The binder covers a face of a DUF943 family protein from Enterobacterales where several strands lie among loops. Aromatic side chains on this surface offer places to pack, while acidic and basic ones offer partners for salt bridges.

The target sequence is: MAVDRELNFANVAVKHFPLTDNGKVDWWRDHKQILKEKFSIPVPAKNGDWYISVWNYGDGFKAKPNGDIRIFNADTQDMLCFNNDDGKCIDKDLLMRIEGNRDGSVDIQVGDKTIAIKS

The starting design, a helical minibinder of 74 residues, is: GRERIVALAEEIFRLYPGFPEIRRRLEKNFYDGLDEGDNEYLIAMFKFELQAVPPDQAGEAVAVFEELVAELLQ

All structures and changes in binding described here come from computation, not experiment. Each mutant is compared with the template, the best design up to that point, and substitutions always refer to the binder.

At the outset, the binder's third helix rests against target Phe9, Tyr51 and Phe72. Its second helix presents basic side chains to target Asp49 and Glu99, and its fourth lies beside target Ile71 and Phe72.

The first mutant combines N29H and P55R. Binder Asn29 hydrogen-bonds to target Tyr51, and Pro55 rests on target Gln77 and Asp78. If these substitutions are introduced, binding is predicted to weaken. Histidine keeps the hydrogen bond and arginine adds a salt bridge to target Asp78, but binder Tyr41 loses target Leu7. The new charge pair may not repay a poorer fit elsewhere.

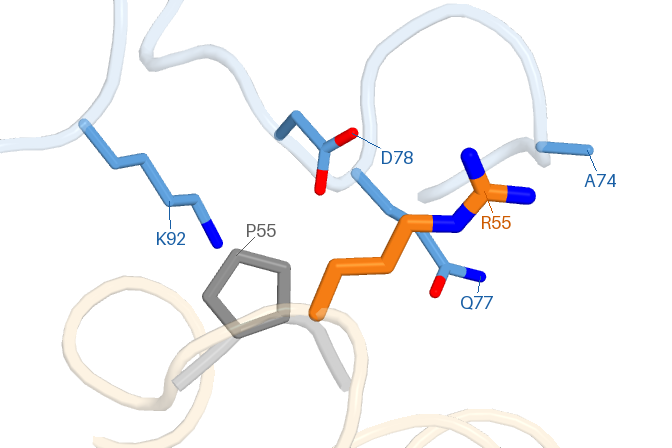
P55R beside target Gln77, Asp78 and Lys92, with the old side chain in gray, the new one in orange and target residues in blue. In every panel, a dashed line is a polar contact in that particular model; the description keeps to bonds found in a majority of the models.

R24W replaces an arginine paired with target Glu99, while A58G changes a residue with no steady target contact. Versus the template, this mutant is predicted to bind about equally well, and it is not adopted. Neither new residue holds a contact. The lost salt bridge seems dispensable, perhaps because binder Arg25 also pairs with Glu99.

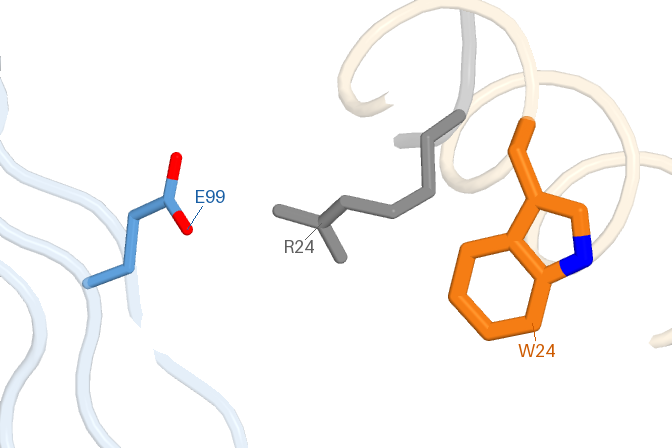
R24W and target Glu99.

Y16A removes a ring that has no lasting contact with the target, and E21D shortens an acid lying near target Glu99. If both are made, predicted binding is better, and the mutant becomes the template. Binder Ala16 makes no steady contact, while Asp21 only grazes target Gln109 and Thr114. Relief of repulsion between the acids is a plausible cause, although Y16A may also contribute.

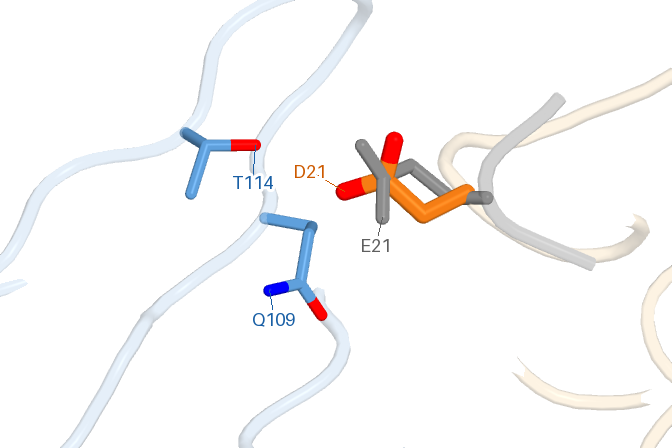
E21D with target Gln109 and Thr114.

The next mutant carries I43W and E49D. Binder Ile43 brushes target Ile71, and Glu49 forms a salt bridge with target Arg97. The predicted result is much worse binding. Tryptophan finds no steady partner, aspartate keeps the bridge, and binder Phe48 loses target Ala10. A shorter acid or a bulky new ring could unsettle the third helix, but their effects cannot be separated.

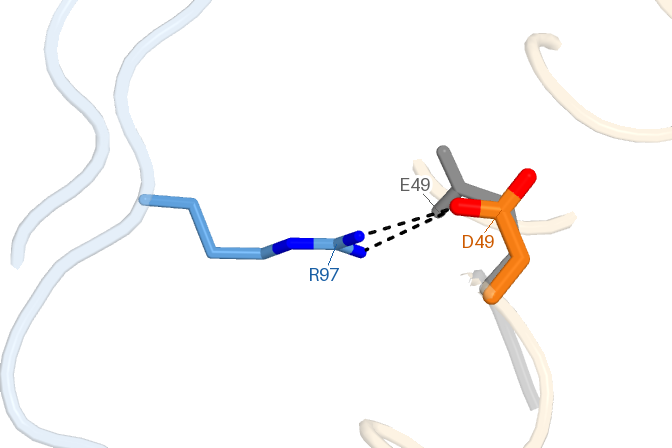
E49D and target Arg97.

M45K and F48H alter the middle of that helix. Binder Met45 lies on target Phe9, while Phe48 nestles among target Phe9, Ala10, Asn11, Tyr51, Ile52, Ser53 and Arg97. With both introduced, binding is expected to weaken. Lysine still touches target Phe9, but histidine reaches only that ring and target Glu6, to which it hydrogen-bonds. Binder Asn29 also loses target Tyr51. New polar contacts along the second helix apparently fail to replace the broad packing of phenylalanine.

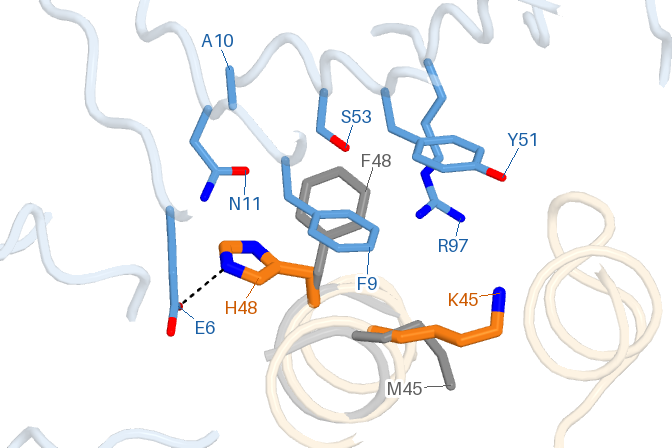
F48H and M45K amid target Glu6, Phe9, Tyr51 and Arg97.

K28R changes the lysine paired with target Asp49, and Y41L changes the tyrosine lying on target Leu7 and Phe9. Against the template, the mutant binds worse in the prediction. Both new residues keep these partners, though the second helix gains hydrogen bonds and binder Arg24 loses its bridge to target Glu99. The contacts give no clear explanation; leucine may cover the hydrophobic patch less fully than a ring.

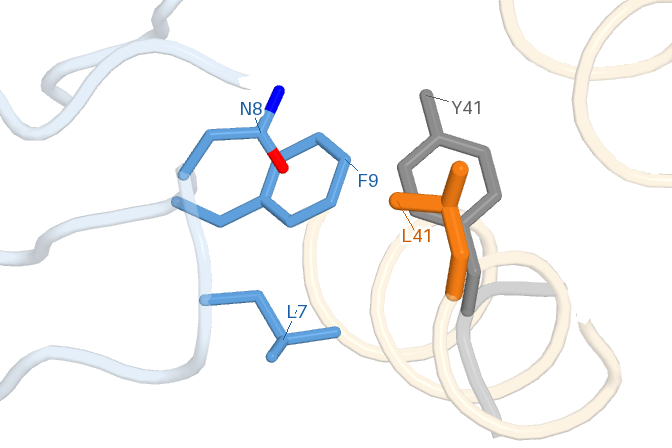
Y41L with target Leu7, Asn8 and Phe9.

N29T accompanies F48Y. Binder Asn29 both packs against and hydrogen-bonds to target Tyr51, which also borders the site occupied by Phe48. If these are made, modelled binding is poorer. Threonine scarcely reaches the target. The new tyrosine hydrogen-bonds to target Ser53 but loses target Ala10, Asn11, Ile52 and Arg97. Its hydroxyl may displace the ring, though the lost asparagine bond could matter as much.

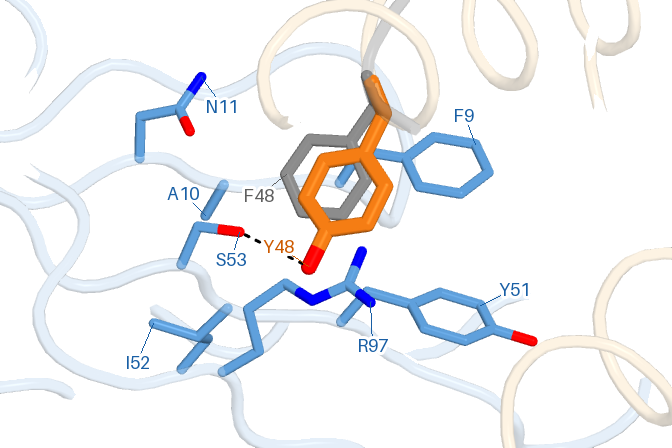
F48Y among target Phe9, Tyr51, Ser53 and Arg97.

K28L and Y41E return to the binder's salt bridge with target Asp49 and its packing on target Leu7 and Phe9. The prediction is a large loss of binding. Leucine makes no steady contact, glutamate only skims the patch, and binder Phe48 loses target Ala10 and Asn11. A hydrocarbon cannot pair with an acid, and a carboxylate is poor cover for a hydrophobic surface. This probably explains why the loss exceeds that of the conservative pair at these positions.

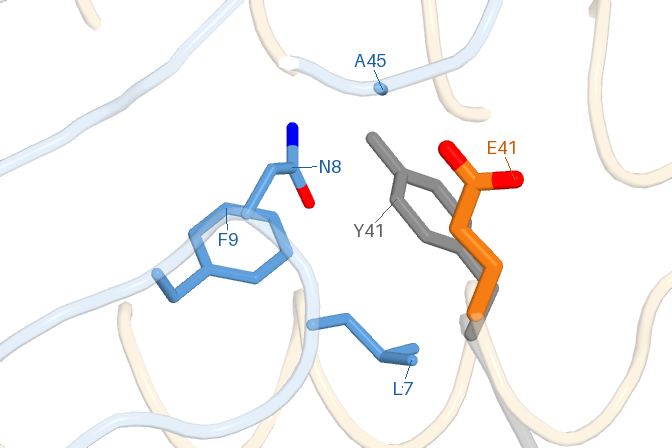
Y41E near target Leu7, Phe9 and Ala45.

P20I replaces a proline with no steady target contact, and N29Y replaces the binder's asparagine partner for target Tyr51. If the pair is introduced, binding is predicted to weaken sharply. The new tyrosine preserves both packing and hydrogen bonding, while isoleucine lightly touches target Gln109 and Thr114. These contacts do not explain the drop. Proline may help shape the start of the second helix, or position 29 may suit a large ring poorly.

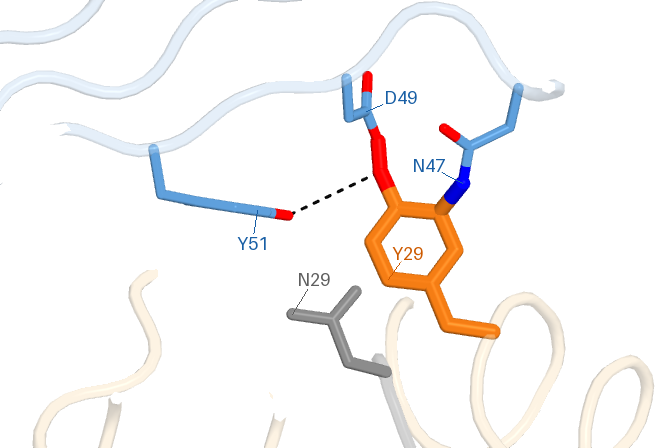
N29Y with target Asn47, Asp49 and Tyr51.

F19H, at a loop position that holds no target contact, is combined with F48H in the site between target Phe9 and Arg97. Versus the template, computed binding is worse. Binder His19 gains a hydrogen bond to the backbone of target Gly111. His48 again bonds to target Glu6 and, of its old partners, keeps only Phe9. The same retreat in two different mutants suggests that histidine fills this site poorly.

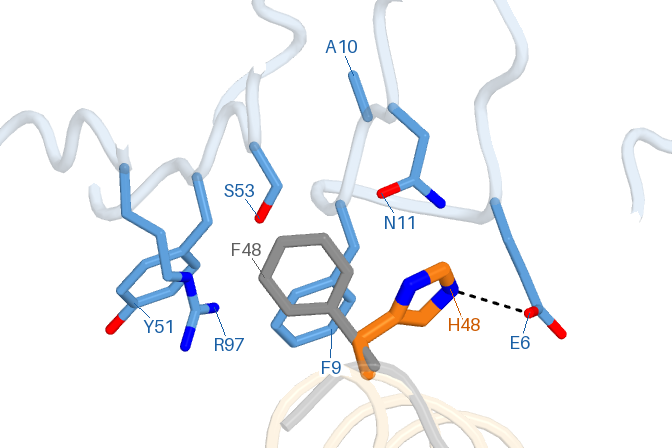
F48H alongside target Glu6, Phe9, Tyr51 and Arg97.

F48M and F65L exchange two binder rings for aliphatic side chains. Phe48 occupies the site beside target Phe9, and Phe65 packs against target Ile71 and Phe72. With both made, binding is expected to be far poorer. Methionine retains target Phe9, Tyr51 and Arg97 but loses the rest of the site, and leucine retains only target Phe72. Flat, rigid rings probably match these surfaces better, though either substitution could dominate.

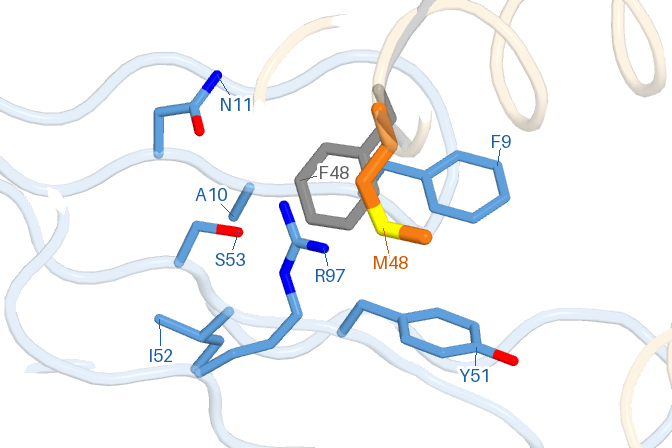
F48M among target Phe9, Tyr51, Ser53 and Arg97.

P17E and F19K put charges into the loop after the binder's first helix, where neither old residue steadily touches the target. Here the prediction is better binding, and the mutant becomes the template. The new residues make no steady contact either, so the interface offers no direct explanation. The loop may adopt a more favorable shape or interact better with water.

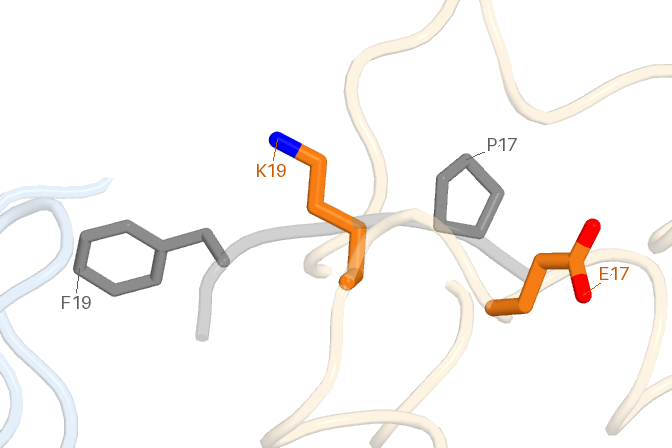
F19K and P17E, with the old binder overlaid on the new pose and no target residue near enough to be drawn.

The next substitutions are L50I and Q51R. Binder Leu50 lies against target Phe72. Gln51 packs on target Phe72 and Leu80, hydrogen-bonds to target Asn11, and bonds through its backbone to target Lys92. If both are introduced, predicted binding stays about the same, and the template is retained. The packing and the Lys92 bond survive, while arginine trades target Asn11 for the backbone of target Cys81. This looks like an even exchange, although binder Phe48 also loses a backbone bond to target Arg97.

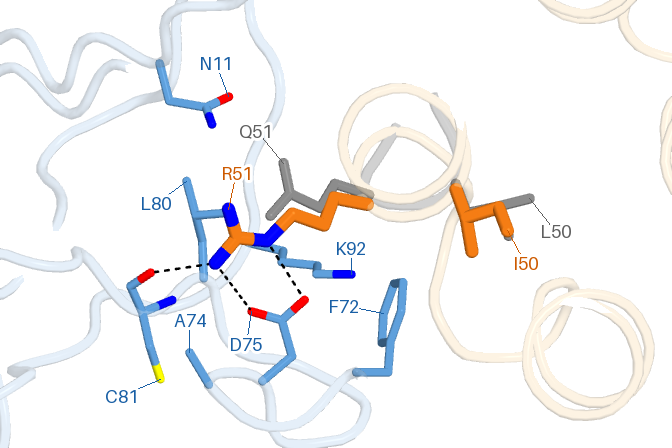
Q51R and L50I with target Asn11, Phe72, Leu80, Cys81 and Lys92.

G18K changes a loop glycine with no steady target contact, and F65Y adds a hydroxyl to a ring that, in this template, rests on target Ile71. Versus the template, the mutant is predicted to bind better, and it is carried forward. Binder Lys18 holds no contact, while Tyr65 packs on target Phe72. Binder Val53 and Pro55 gain backbone hydrogen bonds to target Lys92 and Gln77, respectively. This end of the binder may sit more snugly, though neither substitution is tested alone.

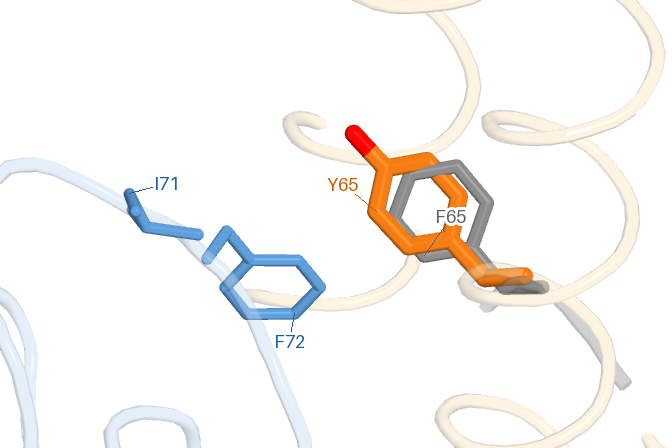
F65Y with target Ile71 and Phe72.

K47Q and P55D follow. Binder Lys47 pairs with target Glu6 and touches target Phe72; Pro55 packs on target Asp78 and Lys92 and bonds to Gln77. If these are made, the model predicts poorer binding. Glutamine keeps the packing but loses the salt bridge, and binder Glu40 now lies close to target Glu6. Aspartate pairs with target Lys92, but the backbone bonds from binder positions 53 and 55 disappear. Both charges tried at position 55 gain a bridge without a net benefit, hinting that proline's rigidity matters more.

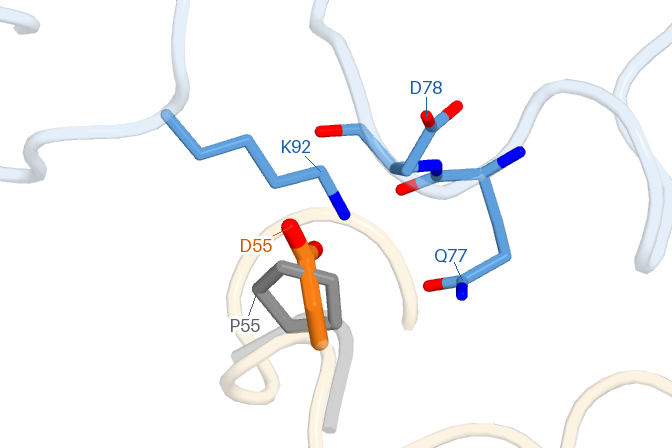
P55D beside target Gln77, Asp78 and Lys92.

A58K replaces an alanine that grazes target Gln77, and Y65E replaces the ring lying on target Phe72. The predicted outcome is much weaker binding. Lysine approaches the like charge of target Lys92, and glutamate makes no steady contact. Binder Leu50 and Gln51 also lose target Phe72. Repulsion and the breakup of this packing cluster probably both contribute.

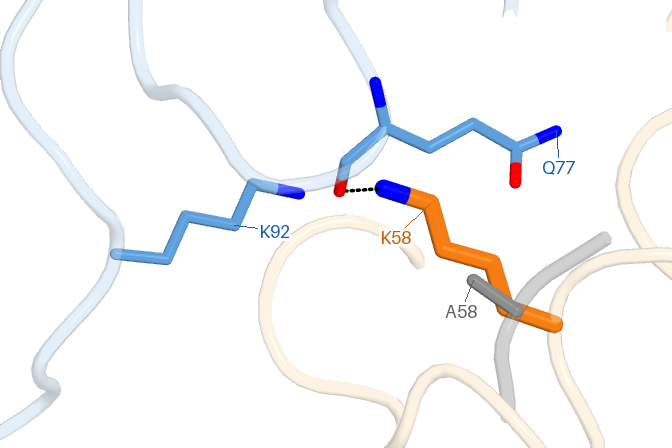
A58K near target Gln77 and Lys92.

M45F and F48W enlarge two binder residues that touch target Phe9, the latter also reaching target Ala10, Asn11 and Tyr51 through Ser53. If both are introduced, binding is expected to weaken greatly. Phenylalanine keeps its contact, and tryptophan packs widely and hydrogen-bonds to target Ala10, Ser53 and Arg97. However, binder Asn29 stops packing on target Tyr51, and Val53 and Pro55 lose their backbone bonds. The added bulk may lever the binder away from its other supports.

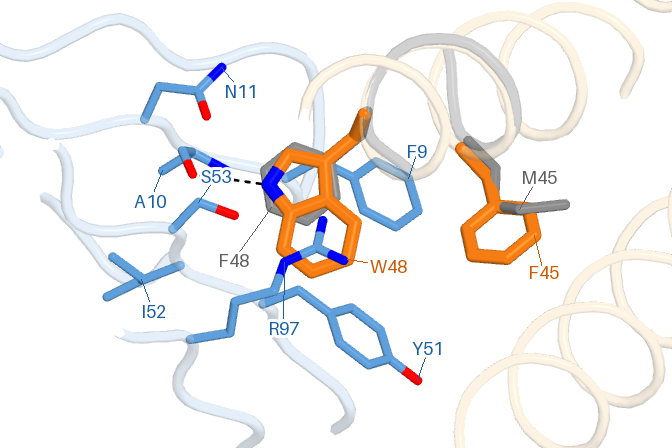
F48W and M45F among target Phe9, Ala10, Tyr51, Ser53 and Arg97.

The best design carries Y16A, P17E, G18K, F19K, E21D and F65Y. It is predicted to bind far better than the starting design, with a confidently modelled interface. Its sequence is: GRERIVALAEEIFRLAEKKPDIRRRLEKNFYDGLDEGDNEYLIAMFKFELQAVPPDQAGEAVAVYEELVAELLQ

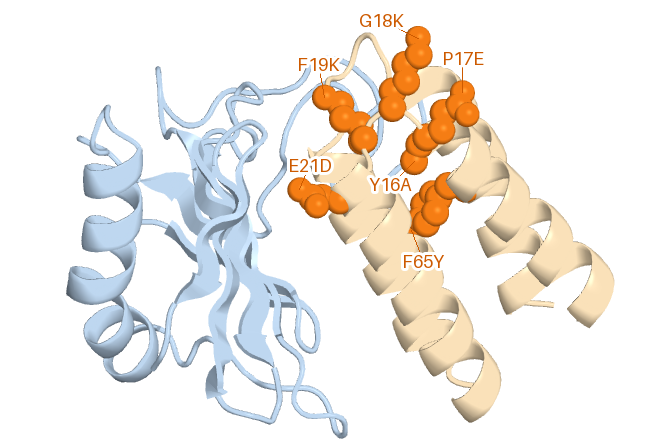
The final complex, with the target in pale blue, the binder in pale orange and side chains that differ from the start as orange spheres.

For this target, the predictions favor phenylalanine at binder position 48, packed among target Phe9, Tyr51 and Ser53. Every replacement there accompanies weaker predicted binding, although each comes with a second substitution. They also favor tyrosine at binder position 41 over target Leu7 and Phe9, methionine at 45, and an aromatic ring at 65, preferably tyrosine, joining binder positions 50 and 51 around target Phe72.

Around this core, the preferred binder has Lys28, Lys47 and Glu49 paired with target Asp49, Glu6 and Arg97, respectively. It keeps Asn29 against target Tyr51 and Pro55 at the end of the third helix. Binder positions 24 and 51 appear more tolerant, and positions 17 to 19 accept charged residues. The predictions argue against acids on the hydrophobic patches, like charges near target Glu99 or Lys92, extra bulk beside target Phe9, and giving up close packing for an added hydrogen bond or salt bridge.